# Editing a nanobody against the toxin RelG

The target was the bacterial toxin RelG: MASYSVLIKTSASKELEAVEPRTVRVRIVSRIQGLSQTPRPHGSQKLAGEEERYRIRQGAYRIVYSVDDERRVVEVVKIGHRRDVYR

The starting binder was a nanobody (VHH): EVQLVESGGGLVQPGGSLRLSCAASGFDFDEHWMSWVRQAPGKGLEWVATISLSGTITDYVDSVKGRFTISRDNAKKSLYLQMNSLRAEDTAVYYCAKHYFISSNIGSRGQGTLVTVSS

The predicted pose of the binder on its target:
């Protein structure tokens, strides 16, 4: 069974690199890596709109990503702390 | 248009070291995660290591942790793999890959550079 390619939008990559402390960053990386095998893991929330977008949690952080099942691609588009209410 | 050119492979004794290089052109190198993948004789492609845009995030397959170090120089559009404490099972063709994070789908990659670890 083919896995999904996992891409990270440049802006989301910068957000990920800014996460502190390193242990939190490592956990977010691990959560994102899991999308390769399971693009809609337990606890994922499909977001409103025409796009196939989902949100998952890792600790206090939200990870927003898109899924293209035809191309078998997941793209992480945003990583933000849940206290950032203007999203 | 994308070009990735690997170099630095060769014959080395077990326990030895090599430094692989990859020269990149044809894309915005600074905007992409980069990876090393390898293919041992008669085997499929194996992901080896990945590095983020600025290099603050690295990850490695368990079999090379503590022995290999991935790095990049964005000013030189170059990716590197420092390989220490080499073992026979590290024998493979090593490829530099343009990748955004992690994937079993190794789309854009160079021609590879052969590393042979033998006594």
């Amino acid at each position: 069974m083919a896995s999904y390619s996992v891409l990270i939008k440049t802006s989301a990559s910068k957000e990920l690199e800014a996460v502190e402390p390193r242990t939190v960053r490592v956990r977010i990386v691990s959560r994102i890596q899991g999308l390769s095998q399971t693009p809609r893991p337990h606890g994922s929330q499909k977001l409103a709109g025409e796009e196939e977008r989902y949100r998952i949690r890792q600790g206090a952080y939200r990870i927003v990503y898109s899924v293209d099942d035809e191309r078998r691609v997941v793209e992480v588009v945003k990583i933000g702390h849940r206290r950032d209410v203007y999203r | 248009e994308v070009q990735l050119v690997e170099s630095g492979g060769g014959l080395v004794q077990p326990g030895g070291s090599l430094r692989l290089s990859c020269a990149a052109s044809g894309f915005d190198f600074d905007e992409h995660w980069m990876s090393w993948v390898r293919q041992a004789p008669g085997k499929g492609l194996e992901w080896v290591a990945t590095i983020s845009l600025s290099g603050t995030i690295t990850d490695y397959v368990d079999s090379v942790k503590g022995r290999f170090t991935i790095s990049r120089d964005n000013a030189k559009k170059s990716l590197y793999l420092q390989m220490n404490s080499l073992r026979a099972e590290d024998t493979a063709v090593y490829y530099c890959a343009k990748h955004y994070f992690i994937s079993s789908n190794i789309g854009s990659r160079g021609q590879g550079t052969l590393v042979t670890v033998s006594s």

Residues are numbered sequentially along each chain, not by an antibody scheme. The site on RelG combined a strand, S5 to I8, with a helical surface that included T10, S13, K14, L16, E17, R25, V29, I32 and Q33. The binder's CDR3 lay along the strand, its CDR2 gathered around target E17, and its CDR1 reached target I8, T10, S13 and L16.

All structures here were generated by a model, and the effects on binding were predicted from them, not measured. Each round edited the best binder so far, called the template.

## Round 1: G55->K, I57->Q, Y100->W

Binder G55 grazed target E17, I57 lay against target L16, E17, R25 and V29, and Y100 rested on target L7. Together, the edits seemed to leave predicted affinity far lower.

The variant could not be placed reliably on RelG. A polar glutamine may have suited the partly hydrophobic patch under position 57 poorly, but no edit was tested alone.

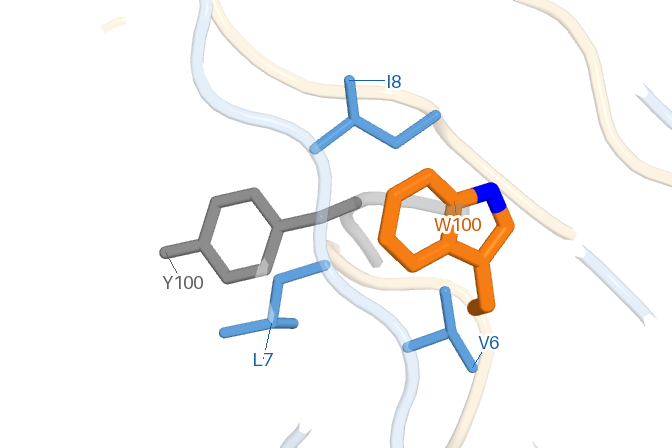
Y100->W overlaid on the template's pose near target V6, L7 and I8, with the old side chain gray, the new one orange and target residues blue. The close-ups each come from a single predicted structure, whose polar contacts are dashed; the text goes by what most predictions agree on, which may be fewer bonds.

## Round 2: L53->S, S103->T, S104->T

Binder L53 leaned on target S13 and K14, S103 hydrogen-bonded to target S5, and S104 had no steady partner. The predicted effect of the change was a looser hold.

No dependable binding geometry emerged. Serine would cover less of the helix than leucine, although either threonine could also have contributed.

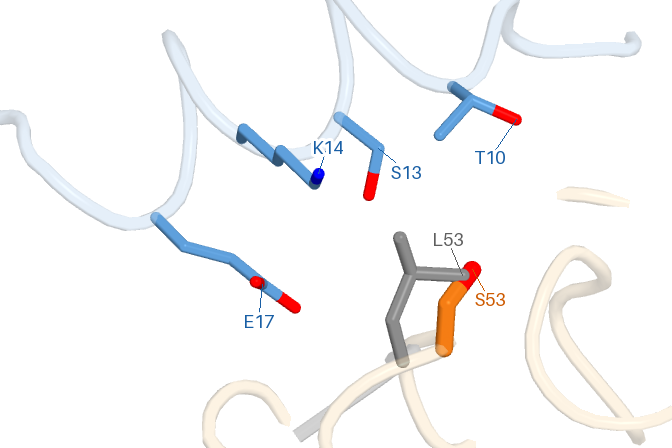
L53->S beside target T10, S13, K14 and E17.

## Round 3: W33->Y, Y100->V, F101->W

Binder W33 touched target I8 and L16 and hydrogen-bonded to S13. Binder Y100 met target L7, while F101 sat among target V6, I8, V29, I32 and Q33. When the edits were evaluated for binding, the prediction was strongly unfavorable.

The complex was too uncertain to read. Reshaping three aromatic side chains at once probably spoiled the hydrophobic fit.

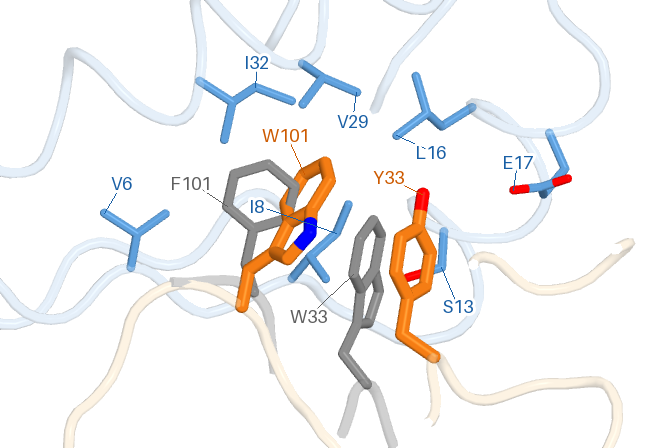
F101->W and W33->Y with target V6, I8, S13, L16, E17, V29 and I32.

## Round 4: S52->Y, S104->L

Binder S52 sat against target E17 and hydrogen-bonded to it, whereas S104 made no lasting contact. With these edits present, modelled binding appeared greatly diminished.

No convincing pose was found. A tyrosine ring plausibly could not fit where the short serine had reached the glutamate.

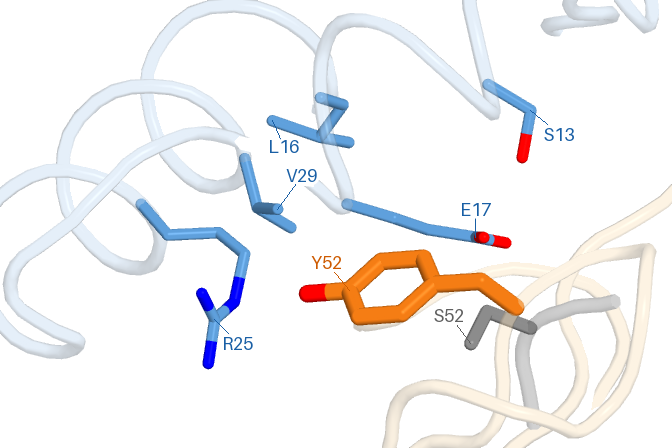
S52->Y near target S13, L16, E17, R25 and V29.

## Round 5: S54->R, D59->E, I102->N

Binder S54 hydrogen-bonded to target E17, and D59 to target Q33. Binder I102 touched that same glutamine and shared a backbone hydrogen bond with target V6. Against RelG, the variant was predicted to perform worse than the template.

Binder R54 formed a salt bridge with target E17, to which L53 added a backbone hydrogen bond. Binder E59 kept the bond to target Q33 and reached V29. However, binder N102 lost both former contacts and only brushed target Y4 and S36, a loss that may have outweighed the gains.

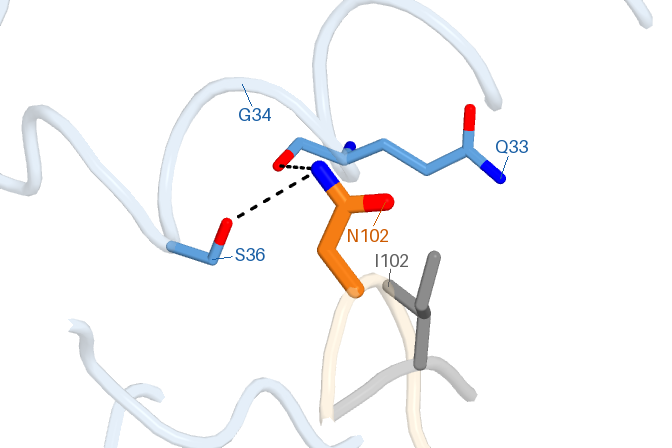
I102->N with target Q33, G34 and S36.

## Round 6: E31->D

Binder E31 rested on target T10. Shortening it to aspartate seemed to leave predicted affinity about where it was, and the template stayed unchanged.

D31 still touched target T10 and added a backbone hydrogen bond to it. Either acidic side chain apparently served here.

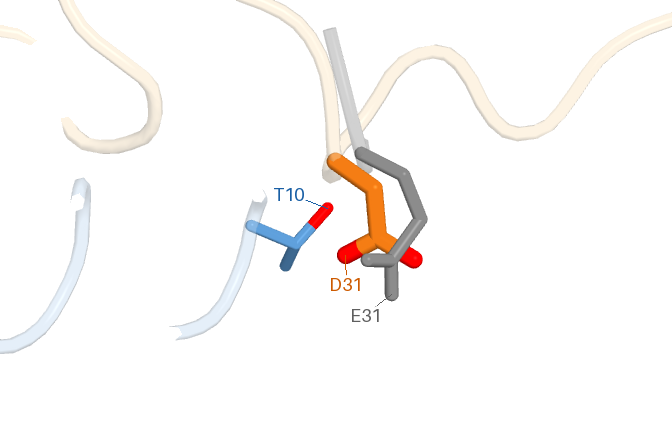
E31->D next to target T10.

## Round 7: W33->H, D59->Y, S104->Y

Binder W33 spanned target I8, S13 and L16, D59 hydrogen-bonded to target Q33, and S104 lacked a regular partner. The computed effect was a much looser hold.

The binder's position could not be established. Histidine offers much less nonpolar surface than tryptophan, which is one possible cause, and the new tyrosines may have added crowding.

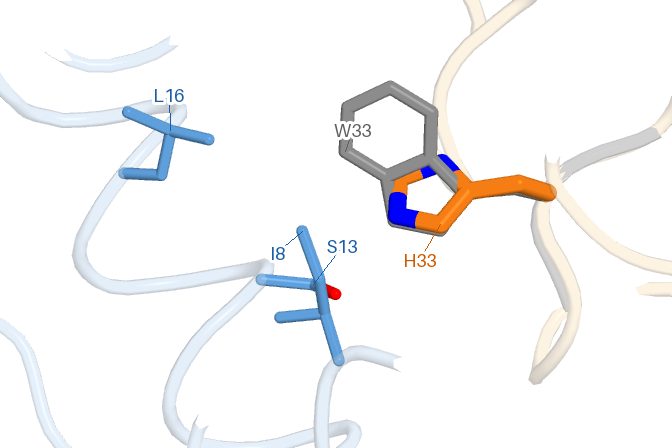
W33->H superimposed on the template's pose, with target I8, S13 and L16.

## Round 8: T56->V, G107->E

Binder T56 hydrogen-bonded to target E17, and G107 made no consistent contact. The pair was evaluated for binding, and the prediction was favorable. Both edits entered the template.

Binder V56 packed against target E17, and L53 gained a backbone hydrogen bond to that residue, while E107 found no steady partner. Trading a hydroxyl for a methyl group may have let CDR2 settle better around the glutamate, though an indirect effect of E107 remained possible.

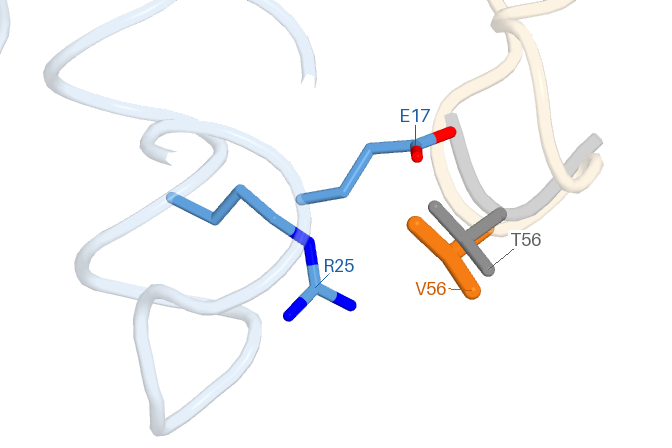
T56->V beside target E17 and R25.

## Round 9: S52->D

Binder S52 still hydrogen-bonded to target E17 at close range. In the presence of aspartate, predicted binding appeared sharply diminished.

D52 put a negative charge beside target E17, and the pose shifted. Binder L53 lost its contacts with target K14 and E17, and a salt bridge that this template had made between binder E31 and target K14 disappeared. The likely cause was the loss of a small, well-placed hydrogen-bond donor, aggravated by charge repulsion.

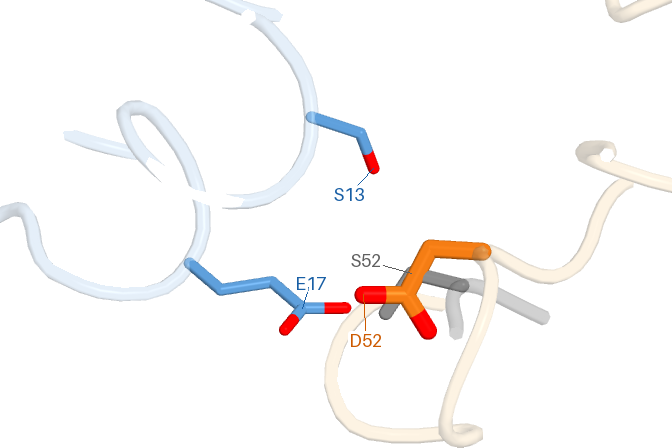
S52->D with target S13 and E17.

## Round 10: S54->E, Y100->S

Binder S54 held target E17 through backbone and side-chain hydrogen bonds, and Y100 covered target L7. The variant was expected to bind RelG less well than the template.

E54 kept the backbone bond but brought a like charge near target E17, and S100 still touched target L7. Binder G55 and V56 gained backbone bonds to target E17 as L53 lost its own. Binder W33 also parted from target I8, and E31 lost its salt bridge. Repulsion may have rearranged CDR2, although removing the tyrosine ring could have mattered too.

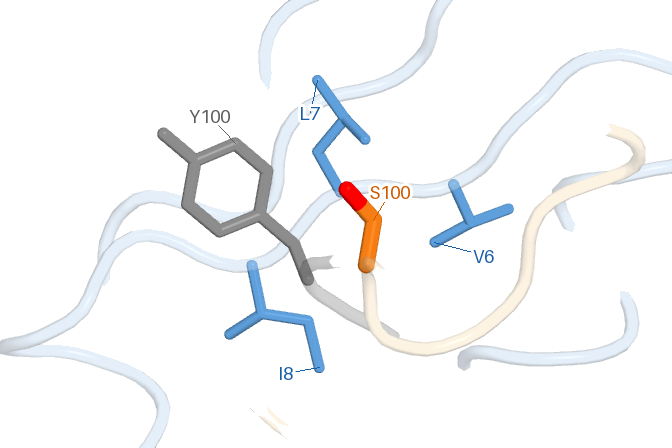
Y100->S alongside target V6, L7 and I8.

## Round 11: S103->N

In this template, binder S103 only skimmed target S5. Asparagine seemed to leave predicted affinity higher, and the edit was carried forward.

N103 had no steady target contact, but binder N105 gained a hydrogen bond to target S5. Meanwhile, binder I57, F101 and I102 lost packing against target E17, V29 and Q33, respectively. The edit may have altered the shape of CDR3, but the contacts did not clearly explain the gain.

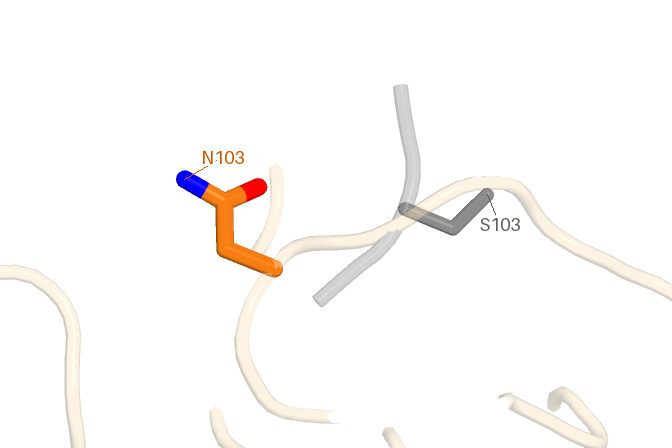
S103->N with the old binder laid onto the new pose and no target residue close enough to draw.

## Round 12: L53->Y, I57->L, N105->V

Binder L53 contacted target S13, K14 and E17, I57 lay on target L16, R25 and V29, and N105 bonded to target S5. The modelled effect was a far looser grip.

No trustworthy complex resulted. Valine cannot make asparagine's side-chain hydrogen bond, and the new CDR2 shapes may have fitted the helices badly.

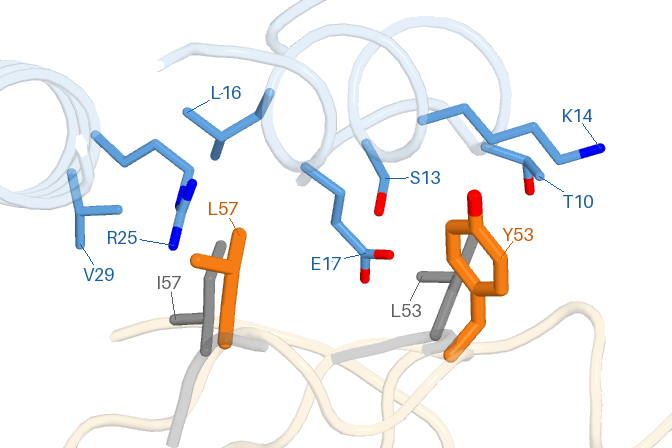
L53->Y and I57->L among target T10, S13, K14, L16, E17, R25 and V29.

## Round 13: S52->Y, D59->H, F101->M

Binder S52 bonded to target E17, D59 scarcely reached target Q33, and F101 nestled against target V6, I8, I32 and Q33. The computed verdict on binding was strongly unfavorable.

The new contacts could not be assigned. Tyrosine at 52 was again a suspect, as in round 4, and flexible methionine may have been a poor substitute for a flat ring.

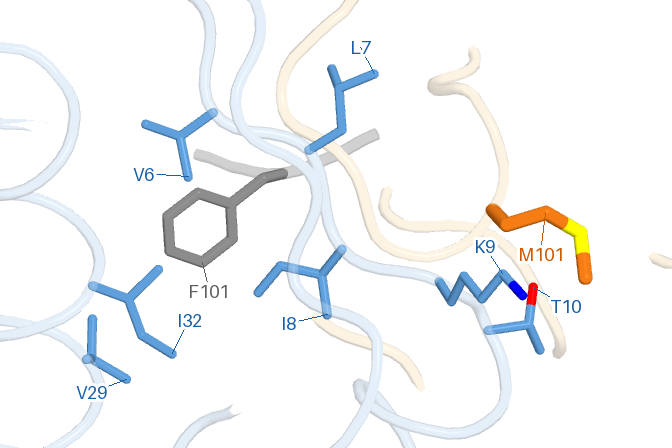
F101->M overlaid on the template's pose, near target V6 to T10, V29 and I32.

## Round 14: L53->M, S54->D, S104->P

Binder L53 and S54 both hydrogen-bonded to target E17, with L53 also covering target S13 and K14. Binder S104 lightly touched target V6. With the three edits, predicted binding appeared much diminished.

The variant had no well-defined placement. Aspartate could have repelled target E17, and proline could have distorted CDR3, but neither effect was separated from that of methionine.

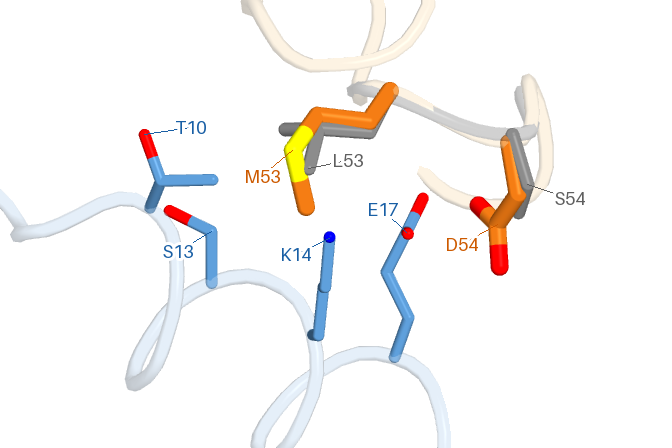
L53->M and S54->D laid onto the template's pose, with target T10, S13, K14 and E17.

## Round 15: E31->Y, S54->Y, F101->T

Binder E31 contacted target T10 and formed a salt bridge with K14. Binder S54 bonded to target E17, and F101 lay among target V6, I8, I32 and Q33. Against RelG, the variant's predicted performance was far worse than the template's.

Its pose remained unresolved. Threonine probably could not cover the phenylalanine's hydrophobic patch, and the tyrosines may have disrupted the polar contacts.

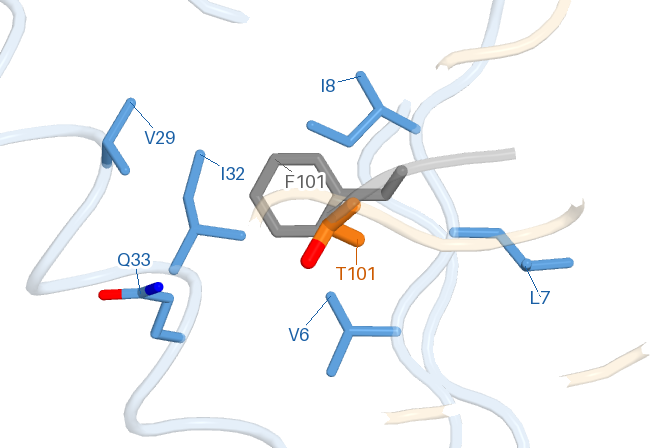
F101->T with target V6, L7, I8, V29, I32 and Q33.

## Round 16: V56->I, H99->Q, I102->G

Binder V56 rested on target E17, H99 had no stable contact, and I102 now only grazed target V29 and Q33. The edits seemed to leave computed affinity lower.

I56 additionally reached target R25, but neither Q99 nor G102 engaged RelG steadily, and binder E31 lost its salt bridge. Glycine may have removed useful nonpolar surface and made CDR3 more flexible.

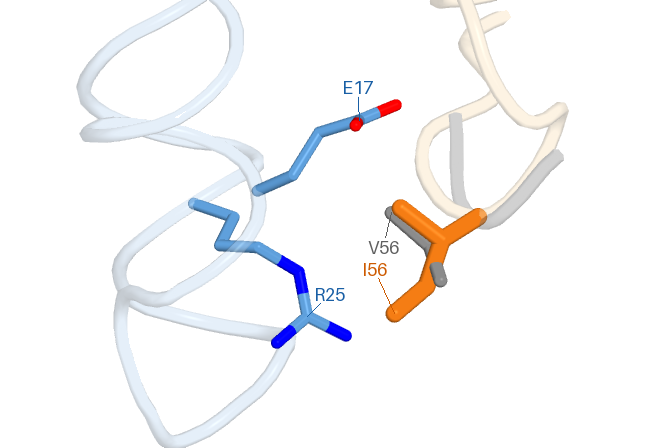
V56->I near target E17 and R25.

## Round 17: D28->T, H99->V, I102->L

Neither binder D28 nor H99 touched RelG consistently, and I102 made glancing contact with target V29 and Q33. The predicted effect was a tighter hold, so all three edits joined the template.

L102 packed against target V29 and Q33, although binder F101 lost target Q33 and E31 lost its salt bridge to target K14. Leucine's different branching may have suited this helix, but the other two edits could have helped indirectly.

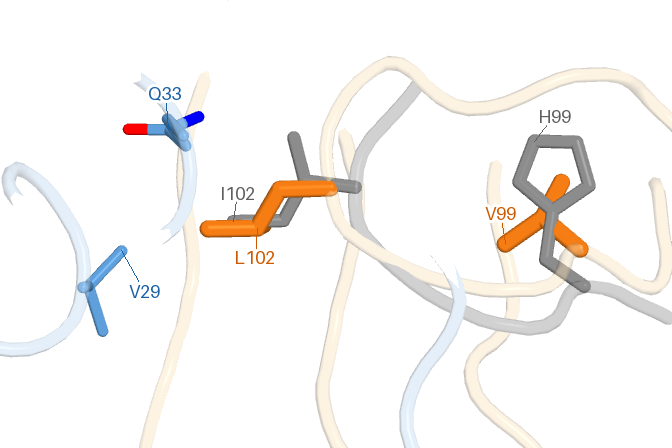
I102->L and H99->V with target V29 and Q33.

## Round 18: L53->H, D59->K, Y100->W

Binder L53 lay on target S13 and K14, with a backbone bond to E17. Binder D59 brushed target Q33, and Y100 met target L7. Evaluated for binding, the set was predicted to be strongly unfavorable.

H53 hydrogen-bonded to target S13 and E17, while K59 and W100 kept their predecessors' contacts. Binder V56 and N105 gained packing against target R25 and S5, respectively, but W33 lost target I8. That loss, or the cost of burying a polar histidine, may have contributed, yet the contacts hardly explained so large a drop.

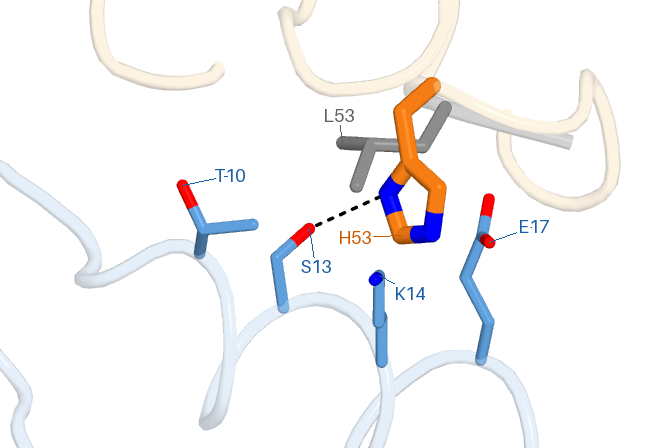
L53->H beside target T10, S13, K14 and E17.

## Round 19: S52->R

Binder S52 remained tucked against target E17, sharing a hydrogen bond. In the presence of arginine, modelled binding appeared greatly diminished.

No reliable pose emerged, despite the complementary charge. Since aspartate and both tyrosine-containing variants also fared badly, this position probably depended on serine's small size and hydroxyl.

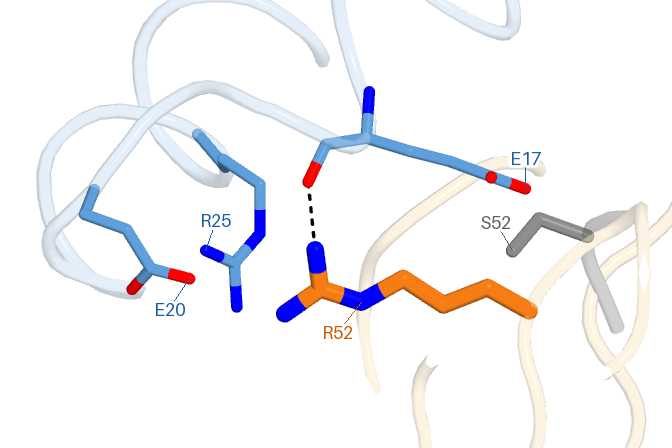
S52->R near target E17, E20 and R25.

## The final design

The best design was the template from round 17: EVQLVESGGGLVQPGGSLRLSCAASGFTFDEHWMSWVRQAPGKGLEWVATISLSGVITDYVDSVKGRFTISRDNAKKSLYLQMNSLRAEDTAVYYCAKVYFLNSNIESRGQGTLVTVSS

It carried D28->T, T56->V, H99->V, I102->L, S103->N and G107->E. Its interface was modelled with confidence, and it was predicted to bind far better than the starting nanobody.

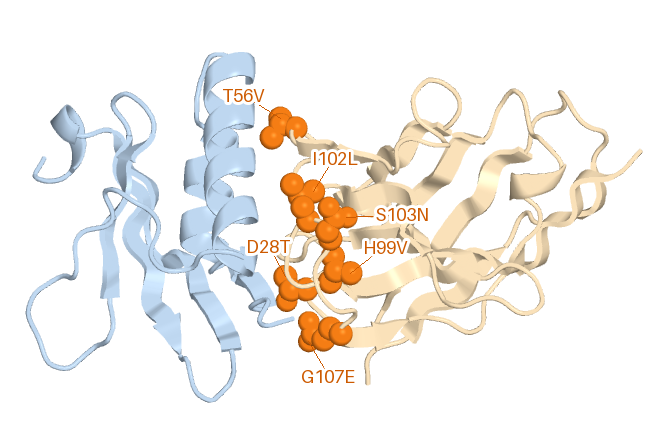
The final complex, with RelG pale blue, the binder pale orange and side chains that differ from the start as orange spheres.

## What RelG wants from a binder

The predictions favored a compact, uncharged CDR2 around target E17, with binder S52 and S54 supplying hydrogen bonds and L53, V56 and I57 supplying aliphatic packing. The evidence was clearest for S52, where single edits to either charge were very costly.

They also favored keeping binder W33 over target I8 and L16, Y100 on target L7, and F101 against target V6, I8 and I32. Leucine at binder position 102 suited target V29 and Q33. These preferences were less certain, because they came from combined edits. Asparagine at 103 helped on its own, perhaps by positioning binder N105 at target S5, while position 31 accepted either acidic residue.

The predictions argued against bulk or charge at 52, and more tentatively against acids at 54, reshaped aromatics at 33 and 101, and glycine or asparagine at 102. Extra salt bridges and hydrogen bonds did not guarantee better predicted binding. The favored designs kept the central side chains and adjusted the residues around them.